The starting design is a 94-residue minibinder of three helices, and its target is a transcriptional regulator of the MarR family. Every structure and binding effect described here is computed, and none has been measured.

Target sequence: MSITIDTNTFGFLLTDLARLIRADLDQRIVDEGIGLTPGEARTLLHAARAGEVRQNVLADRMGLEAMTLSTYVDRLEDRGLVQRVSDPSDRRAKLVRLTPAADEALQAIMRATAAVRGRAREGLSEEEWETLRQLLQKVRLNFSPAAEESGRE

Starting binder: GEEEEEELAEELAFMIDDMDFKVDDAEDLFRDGSPELLPKIKKLKKFFKKYYDKFEENGSGEDIEIFIELYYEFKDQFKKIMKAYKEYKKEKEQ

Folding the sequences together gives this model.
């Protein structure tokens, strides 16, 4: 007898929501018409939020291989939106720094993220939305390094 | 048991989601650099979409082990395409 897969379990619901949210964001980024691919735009946004960090740290945060991130950073640098600067503490390491030219693109990307958030909260009261955020934060803490569980993913 | 099978399905769903992100990123990455590889990644993405739709429906009556085996076949194909892209990038830089 074949297994029936429940698509509304906690884990499956979260992975499905993450996919739907990313798809919505990517489409809105394209609609902003800023001349960046979704991957480039997400890289710029992550770099802005992280501040000046090493490329390998940025790649790890985005779940990207080093080559993939390096390619996105090259493209953003070619457009004048970011630059690589030497890390004072280790001159072999490069930090990713936004230029002032990135401001217009970043504002467009932030409009797209705000629109995604607006769509996500449709049908929820302000109290329901805040409760959902707080519950998700509590769940996220259960997966922190300090909470370590038996070696499952 | 029934609980062990649900854990396998959730683990597979996580791996599927992770692979979907990787395939999307690869398609985006290949846009400017690899006229031969872009069609290959687009084709893999289309097949992976069909695989995911079948997995989500689960009304086919197929065993979870079959879905796991198919996942690893997609993963192997993706790895081969990414290896070819890395080689393409090395040659272009030389």
């Amino acid at each position: 007898m074949s297994i029936t897969i429940d698509t509304n379990t906690f884990g499956f619901l979260l992975t499905d929501l993450a996919r739907l949210i990313r798809a919505d964001l990517d489409q809105r980024i394209v609609d902003e018409g800023i001349g960046l691919t979704p991957g480039e735009a997400r890289t710029l946004l992550h770099a802005a939020r992280a501040g000046e960090v090493r490329q390998n740290v940025l790649a790890d945060r985005m779940g990207l291989e080093a080559m993939t991130l390096s390619t996105y950073v090259d493209r953003l640098e070619d457009r004048g939106l970011v630059q690589r600067v030497s890390d004072p503490s280790d001159r072999r390491a490069k930090l990713v720094r936004l230029t002032p030219a990135a401001d217009e693109a970043l504002q467009a990307i932030m409009r797209a993220t705000a629109a995604v958030r607006g769509r996500a909260r449709e049908g929820l009261s302000e109290e329901e939305w805040e409760t959902l955020r707080q519950l998700l934060q509590k769940v996220r803490l259960n997966f922190s390094p300090a909470a370590e569980e038996s070696g499952r993913e | 048991g029934e609980e062990e099978e649900e854990e396998l399905a959730e683990e597979l769903a996580f791996m599927i989601d992770d692979m979907d992100f990787k395939v999307d990123d690869a398609e985006d990455l290949f846009r400017d650099g690899s006229p031969e590889l872009l069609p290959k990644i687009k084709k893999l993405k289309k097949f992976f979409k069909k695989y995911y739709d079948k997995f989500e429906e689960n009304g086919s009556g197929e065993d979870i082990e079959i879905f796991i085996e198919l996942y690893y076949e997609f993963k192997d194909q993706f790895k081969k395409i990414m290896k070819a892209y890395k080689e393409y990038k090395k040659e272009k830089e030389q």

The binder's first helix makes most of the contact. Its A9, A13 and F14 rest on the target's I5, F12 and T15, its F21 and D25 meet the target's R22, and its D28 and L29 sit by the target's Y72 and T71. The second helix reaches the target's D16 and R19, and the third reaches the target's M67. All mutations are in the binder, and each variant is compared with its parent, the best design so far.

True or false: D28E/G61N would impair recognition of the target.

Result: True, recognition is predicted to suffer, and the parent stays. The binder's D28 hydrogen-bonds to the target's T37 and the backbone of G39, while the binder's G61 bonds through its backbone to the target's S2. The variant cannot be placed with confidence. A longer acid may overshoot its partners, or asparagine may not fit where glycine does.

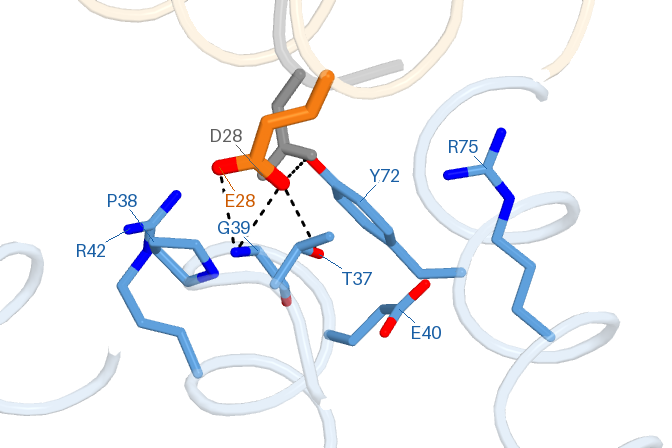
D28E near the target's T37, G39 and Y72, with the old side chain gray, the new one orange and target residues blue. Throughout, dashed lines are the polar contacts of just the one model drawn; the discussion ignores those that don't recur across predictions.

If we swap in E11M/D24Y/L29W, does the binder hold the target any differently?

Result: Yes, its predicted hold is far weaker, and the variant is dropped. In the parent, E11 has no steady contact, D24 grazes the target's R22, and L29 nestles against the target's T68 and T71. No reliable complex emerges for the variant. Tryptophan may be too bulky there, though the other mutations could share the blame.

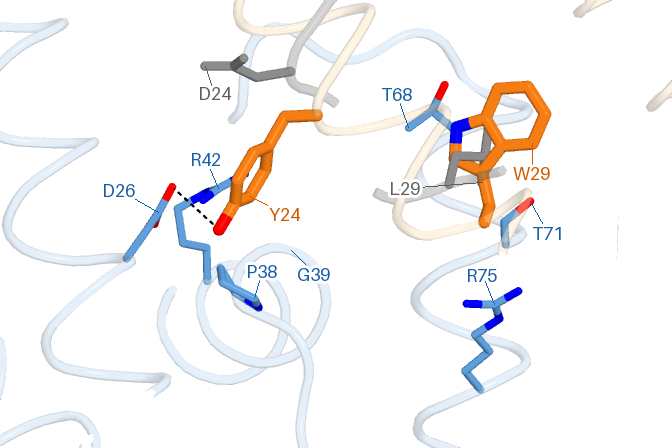
L29W and D24Y, with the target's D26, R42, T68, T71 and R75.

How would you rate S60T as a change to binding?

Result: Most likely neutral, by prediction, so serine stays. This loop residue has no lasting contact in the parent, and threonine only brushes the target's I3. The added methyl group seems to find little to do.

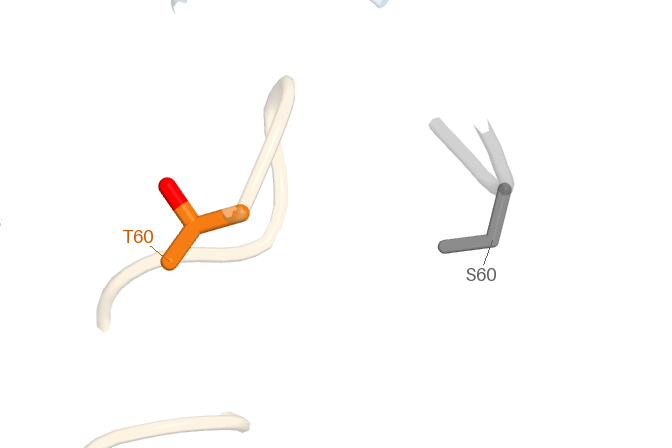
S60T, with the old binder laid onto the new pose and no target residue near enough to draw.

Is E56K/Y85F likely to hurt the interaction?

Result: No, it is expected to help, and this variant becomes the parent. On the second helix, E56 sits near the like charge of the target's D16. Lysine removes that clash, though it now lies near the target's positive R19. The binder's F85 rests on the target's M67 as tyrosine does. Elsewhere, the binder's K89 gains a salt bridge to the target's D74, and its D32 loses one to the target's R75. Relief of acidic repulsion is a plausible cause, but neither mutation is tested alone.

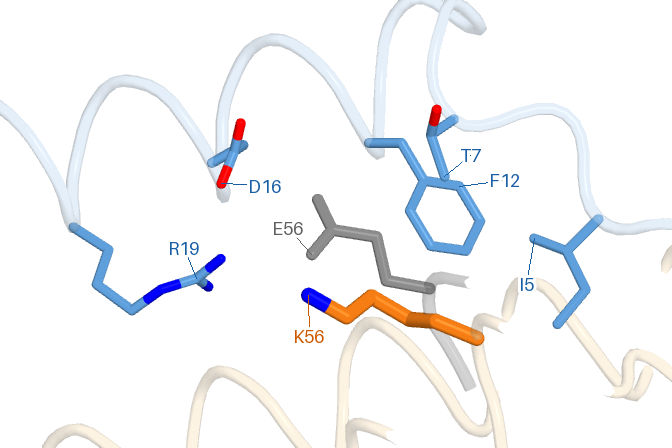
E56K beside the target's F12, D16 and R19.

Does E10N/F21Q/E62Q strengthen or weaken the complex?

Result: Neither, in the model, and the parent is kept. The binder's N10 gains a hydrogen bond to the backbone of the target's F12. Its Q21 keeps only the target's R22, where phenylalanine also covers A18 and R19. Position 62 has no steady partner either way. Gains and losses may simply cancel.

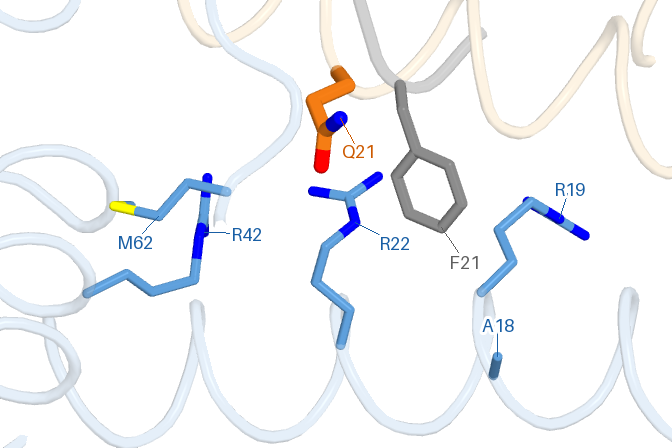
F21Q with the target's A18, R19 and R22.

Would you tag F55M/M82T as better, worse or a tie?

Result: Worse, by a wide predicted margin, so it is set aside. The parent's F55 leans on the target's I5, and its M82 lightly touches the target's M67 and T68. The variant's placement is uncertain. Both mutations trim hydrophobic side chains, which might loosen the interface or the binder's own core.

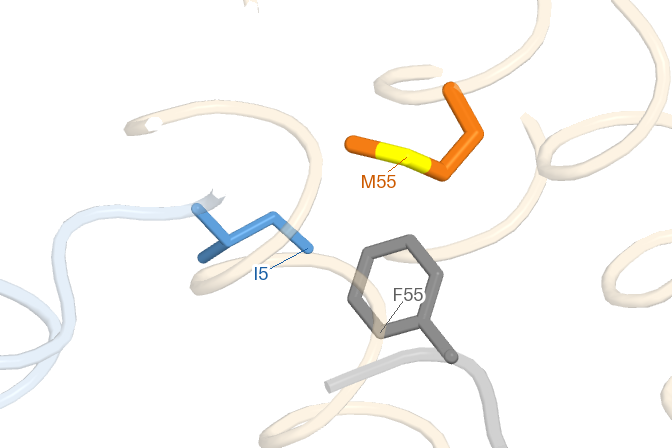
F55M near the target's I5, with the variant laid onto the earlier design's pose.

True or false: D28S/F85Y would impair recognition.

Result: False, predicted recognition holds steady, and the parent remains. The binder's S28 keeps the hydrogen bond to the target's T37 but gives up those to Y72 and G39. The restored Y85 still covers the target's M67 and adds a hydrogen bond to its T71. The pose shifts as well, so compensation is possible, but a small polar residue seems tolerable at 28.

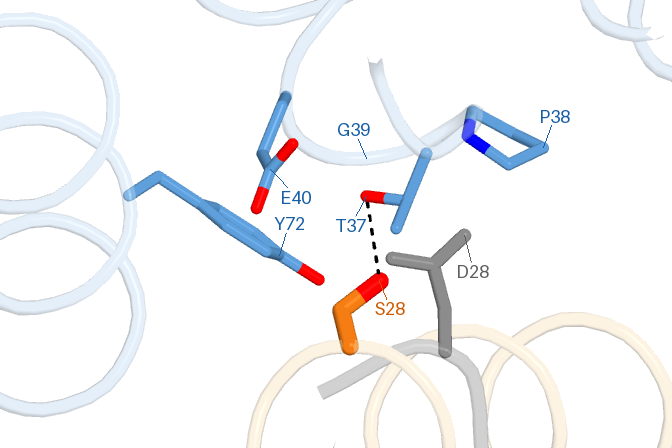
D28S among the target's T37, G39 and Y72.

With D25F/G59F swapped in, does the binder's hold change?

Result: Yes, it is predicted to lose much of its hold, and we keep the parent. The binder's D25 forms salt bridges with the target's R22 and R42, which phenylalanine cannot do. Its loop residue G59 skims the target's I3 to I5, where a ring may not fit. With no trustworthy pose for the variant, both explanations remain open.

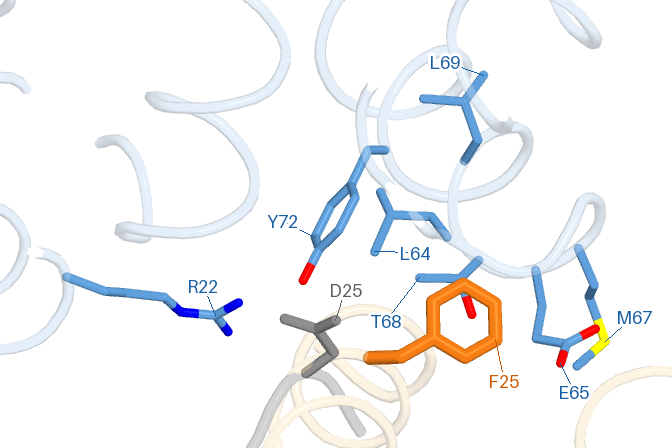
D25F near the target's R22, L64 and Y72, with the variant laid onto the earlier design's pose.

What rating would you give D17H/L29H?

Result: Very harmful, the prediction says, so neither is kept. The parent's D17 hydrogen-bonds to the target's T15 and pairs with its R19, while the binder's L29 lies against the target's T68, T71 and Y72. The model finds no convincing arrangement for the variant. A rigid, polar ring may suit one or both sites poorly.

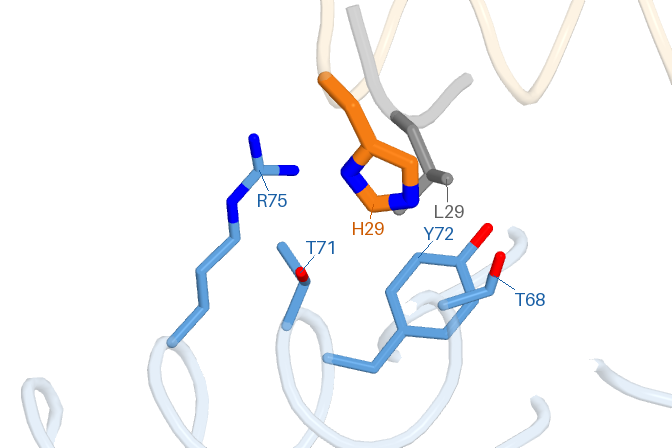
L29H with the target's T68, T71, Y72 and R75.

Could you say whether E6Q/D17L is likely to hurt the interaction?

Result: No, it should help according to the model, and it becomes the parent. The binder's residue 6 moves from touching the target's I3 to hydrogen-bonding with the backbone of the target's D6, an acid that neutral glutamine may approach more easily. The binder's L17 trades polar bonds for packing on the target's T15, A18 and R19. That patch offers methyl groups and an arginine's hydrocarbon stem, so leucine plausibly suits it, though the credit cannot be divided.

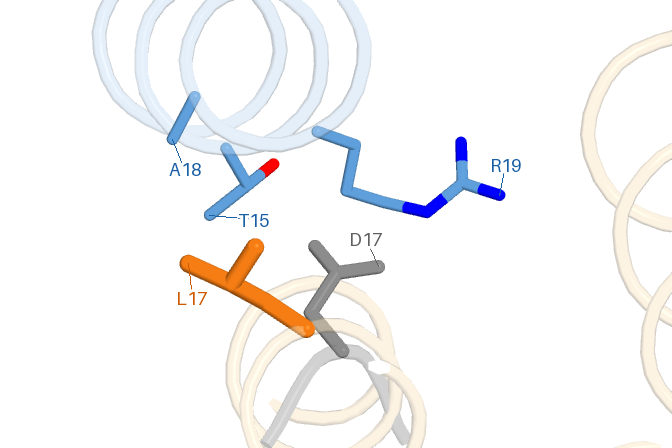
D17L against the target's T15, A18 and R19.

Is the complex strengthened or weakened by Q6T/F21L?

Result: Greatly weakened, in the prediction, and the parent stands. The binder's T6 loses the bond to the target's D6 and touches the target's T9 instead. Its L21 meets the target's R22 as phenylalanine does, while its L17 slips off the target's A18. Since an earlier variant ties without F21, suspicion leans toward the shorter side chain at 6, without proof.

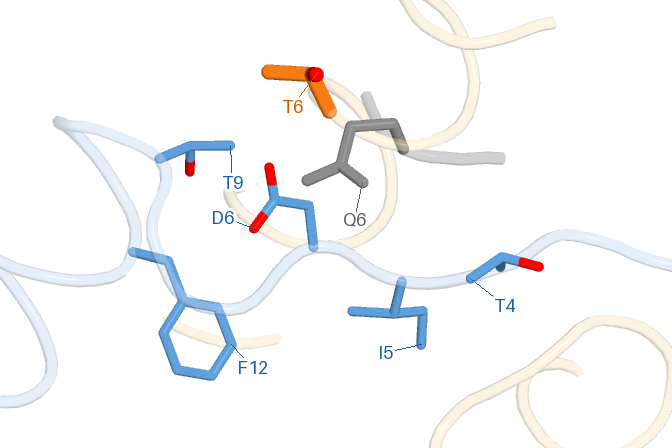
Q6T near the target's I5, D6 and T9.

Better, worse or tie: which tag fits D32W?

Result: A predicted tie, so aspartate stays. The binder's D32, in the loop after the first helix, forms a salt bridge with the target's R75, which tryptophan hardly reaches. The bridge appears dispensable, perhaps because water competes for charges at the rim of an interface.

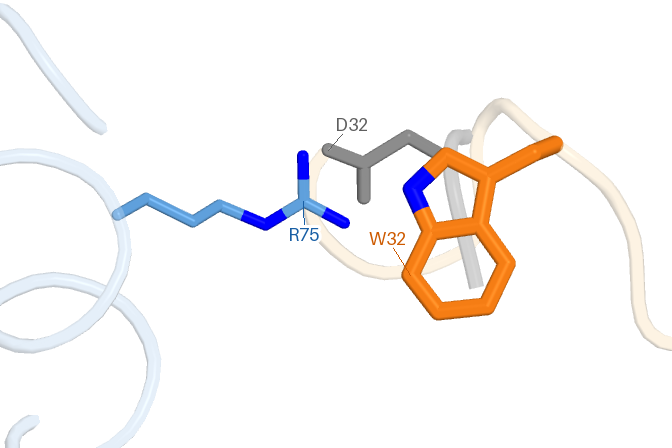
D32W beside the target's R75.

Suppose someone claims that E2D/L17E/R31K would impair recognition. True?

Result: True, the model has recognition declining, and the variant is discarded. The binder's D2 settles against the target's I3, and its K31 loses arginine's faint touch on the target's T37 and P38. Its E17 still meets the target's T15 and R19 but leaves A18. This fits a preference for a hydrophobic residue at 17, although that mutation is not isolated.

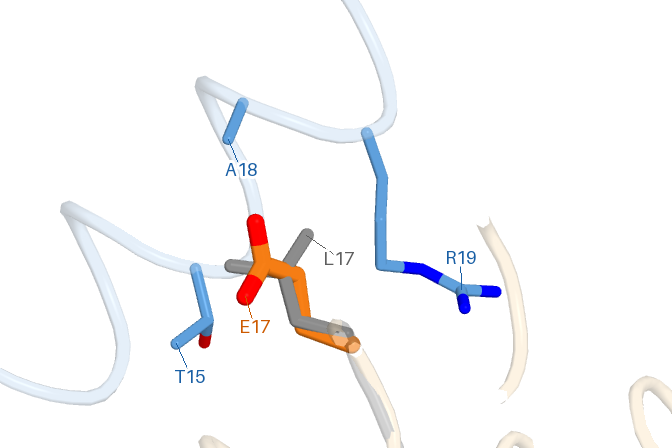
L17E with the target's T15, A18 and R19.

If we swap in L29V, does the binder hold on any differently?

Result: Yes, it is predicted to hold on better, and this is the new parent. Valine keeps leucine's contacts with the target's T68, T71 and R75 and adds Y72. Nearby, the binder's D24 gains a salt bridge to the target's R22, and its D25 reaches the target's L64. This lone mutation earns the credit. A compact side chain may let the helix seat more closely, consistent with the poor showing of the tryptophan and histidine variants.

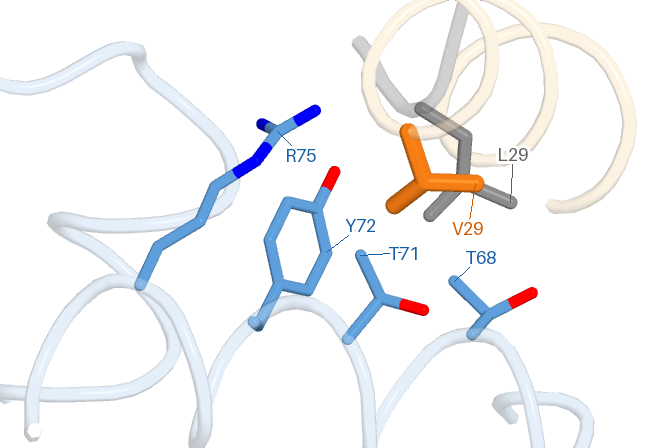
L29V against the target's T68, T71, Y72 and R75.

How does D24E/G59V rate as a modification?

Result: Strongly harmful in the model, so the parent is retained. The binder's E24 loses the salt bridge to the target's R22. Its V59 packs on the target's I5, but glycine's backbone-to-backbone hydrogen bond with that residue is gone, as is the binder's Q6 bond to the target's D6. A side chain at 59 may push the target's N-terminal segment away, though position 24 could matter too.

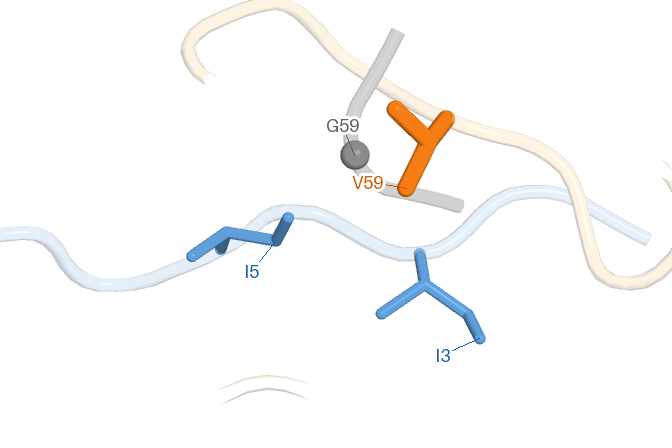
G59V near the target's I3 and I5, with the old binder laid onto the new pose.

Should we expect A13R/E62I to hurt the interaction?

Result: Yes, it is predicted to hurt, and it is not kept. The binder's R13 retains alanine's contact with the target's F12 and adds a hydrogen bond to T15 and a salt bridge to D16. However, the binder's K56 loses its own bridge to that aspartate, its L17 leaves the target's A18, and its I62 mostly withdraws from the target's S2. Arginine may be gaining contacts at its neighbors' expense.

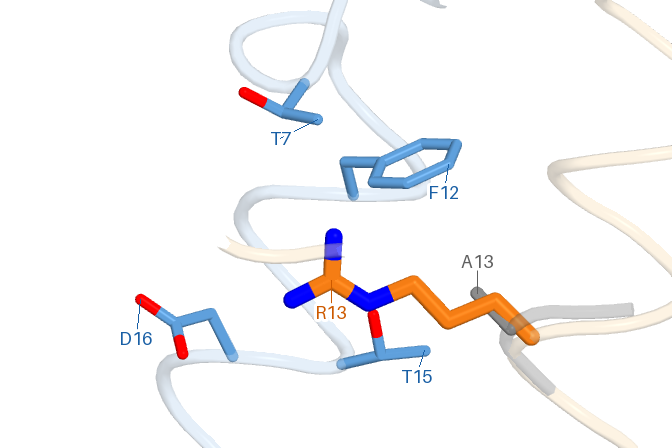
A13R with the target's F12, T15 and D16.

Does S34M/E62D/D76A make the complex stronger or weaker?

Result: Stronger, as computed, and the variant becomes the parent. The binder's M34 newly grazes the target's R75, its D62 touches the target's S2 as glutamate does, and position 76 stays without a steady partner. Elsewhere, the binder's F21 regains the target's A18, and bonds to the target's R75 shift from the binder's D28 toward D32. These small changes do not clearly explain the gain.

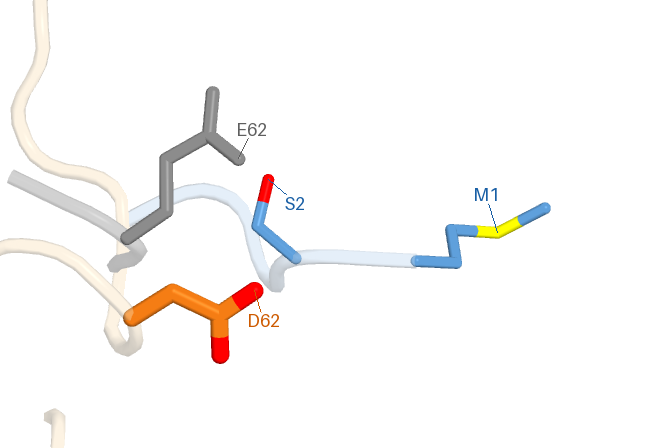
E62D beside the target's M1 and S2.

Which tag goes on D32K/S60T: better, worse or tie?

Result: Tie is the prediction, and the parent stays. The binder's K32 exchanges a salt bridge with the target's R75 for one with E40, while approaching the like charge of R79. The binder's T60 loses serine's hydrogen bond to the target's S2. With both charges available on the target here, position 32 seems to accept either.

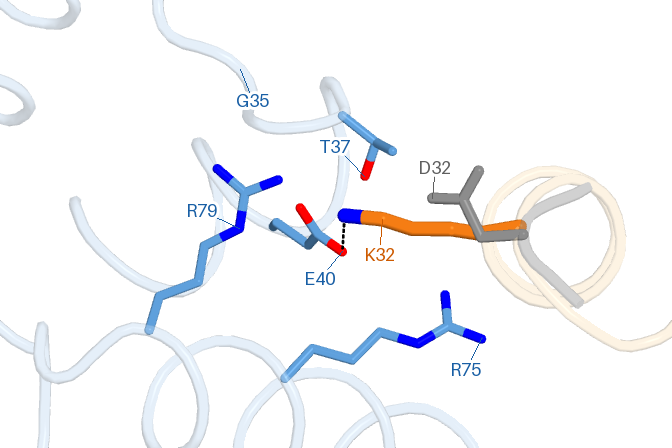
D32K among the target's E40, R75 and R79.

The best design overall carries E6Q/D17L/L29V/S34M/E56K/E62D/D76A/Y85F. It is predicted to bind far better than the start, with a confidently modelled interface.

Final binder: GEEEEQELAEELAFMILDMDFKVDDAEDVFRDGMPELLPKIKKLKKFFKKYYDKFKENGSGDDIEIFIELYYEFKAQFKKIMKAFKEYKKEKEQ

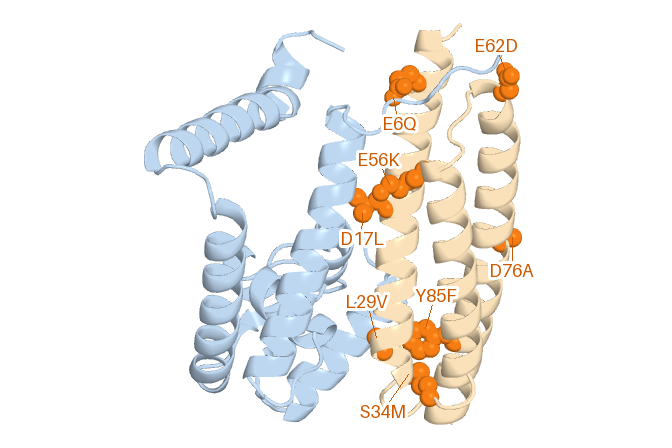
The final complex, with the target pale blue, the binder pale orange and side chains that differ from the start as orange spheres.

So what does this target want? The predictions favor a first helix that begins with hydrophobic packing and continues with acids. The binder's A9, A13 and F14 cover the target's I5, F12 and T15, and its L17 and F21 lie over the target's A18 and R19. The binder's D24 and D25 then pair with the target's R22, with D25 also reaching R42. A short polar residue at binder position 28 meets the target's T37, and a compact hydrophobe at 29, the best isolated preference, fits against the target's T71 and Y72.

Around that helix, the predictions favor glutamine at 6 and glycine at 59 for bonding to the target's N-terminal backbone, lysine at 56 facing the target's D16, and an aromatic ring at 85 on the target's M67. Binder positions 32 and 60 appear forgiving. The changes to avoid are rings at 25 or 29, larger residues at 13, 24 or 59, glutamate at 17 or 28, threonine at 6, and trimming F55 and M82. These warnings all come from combined mutations, so each is provisional.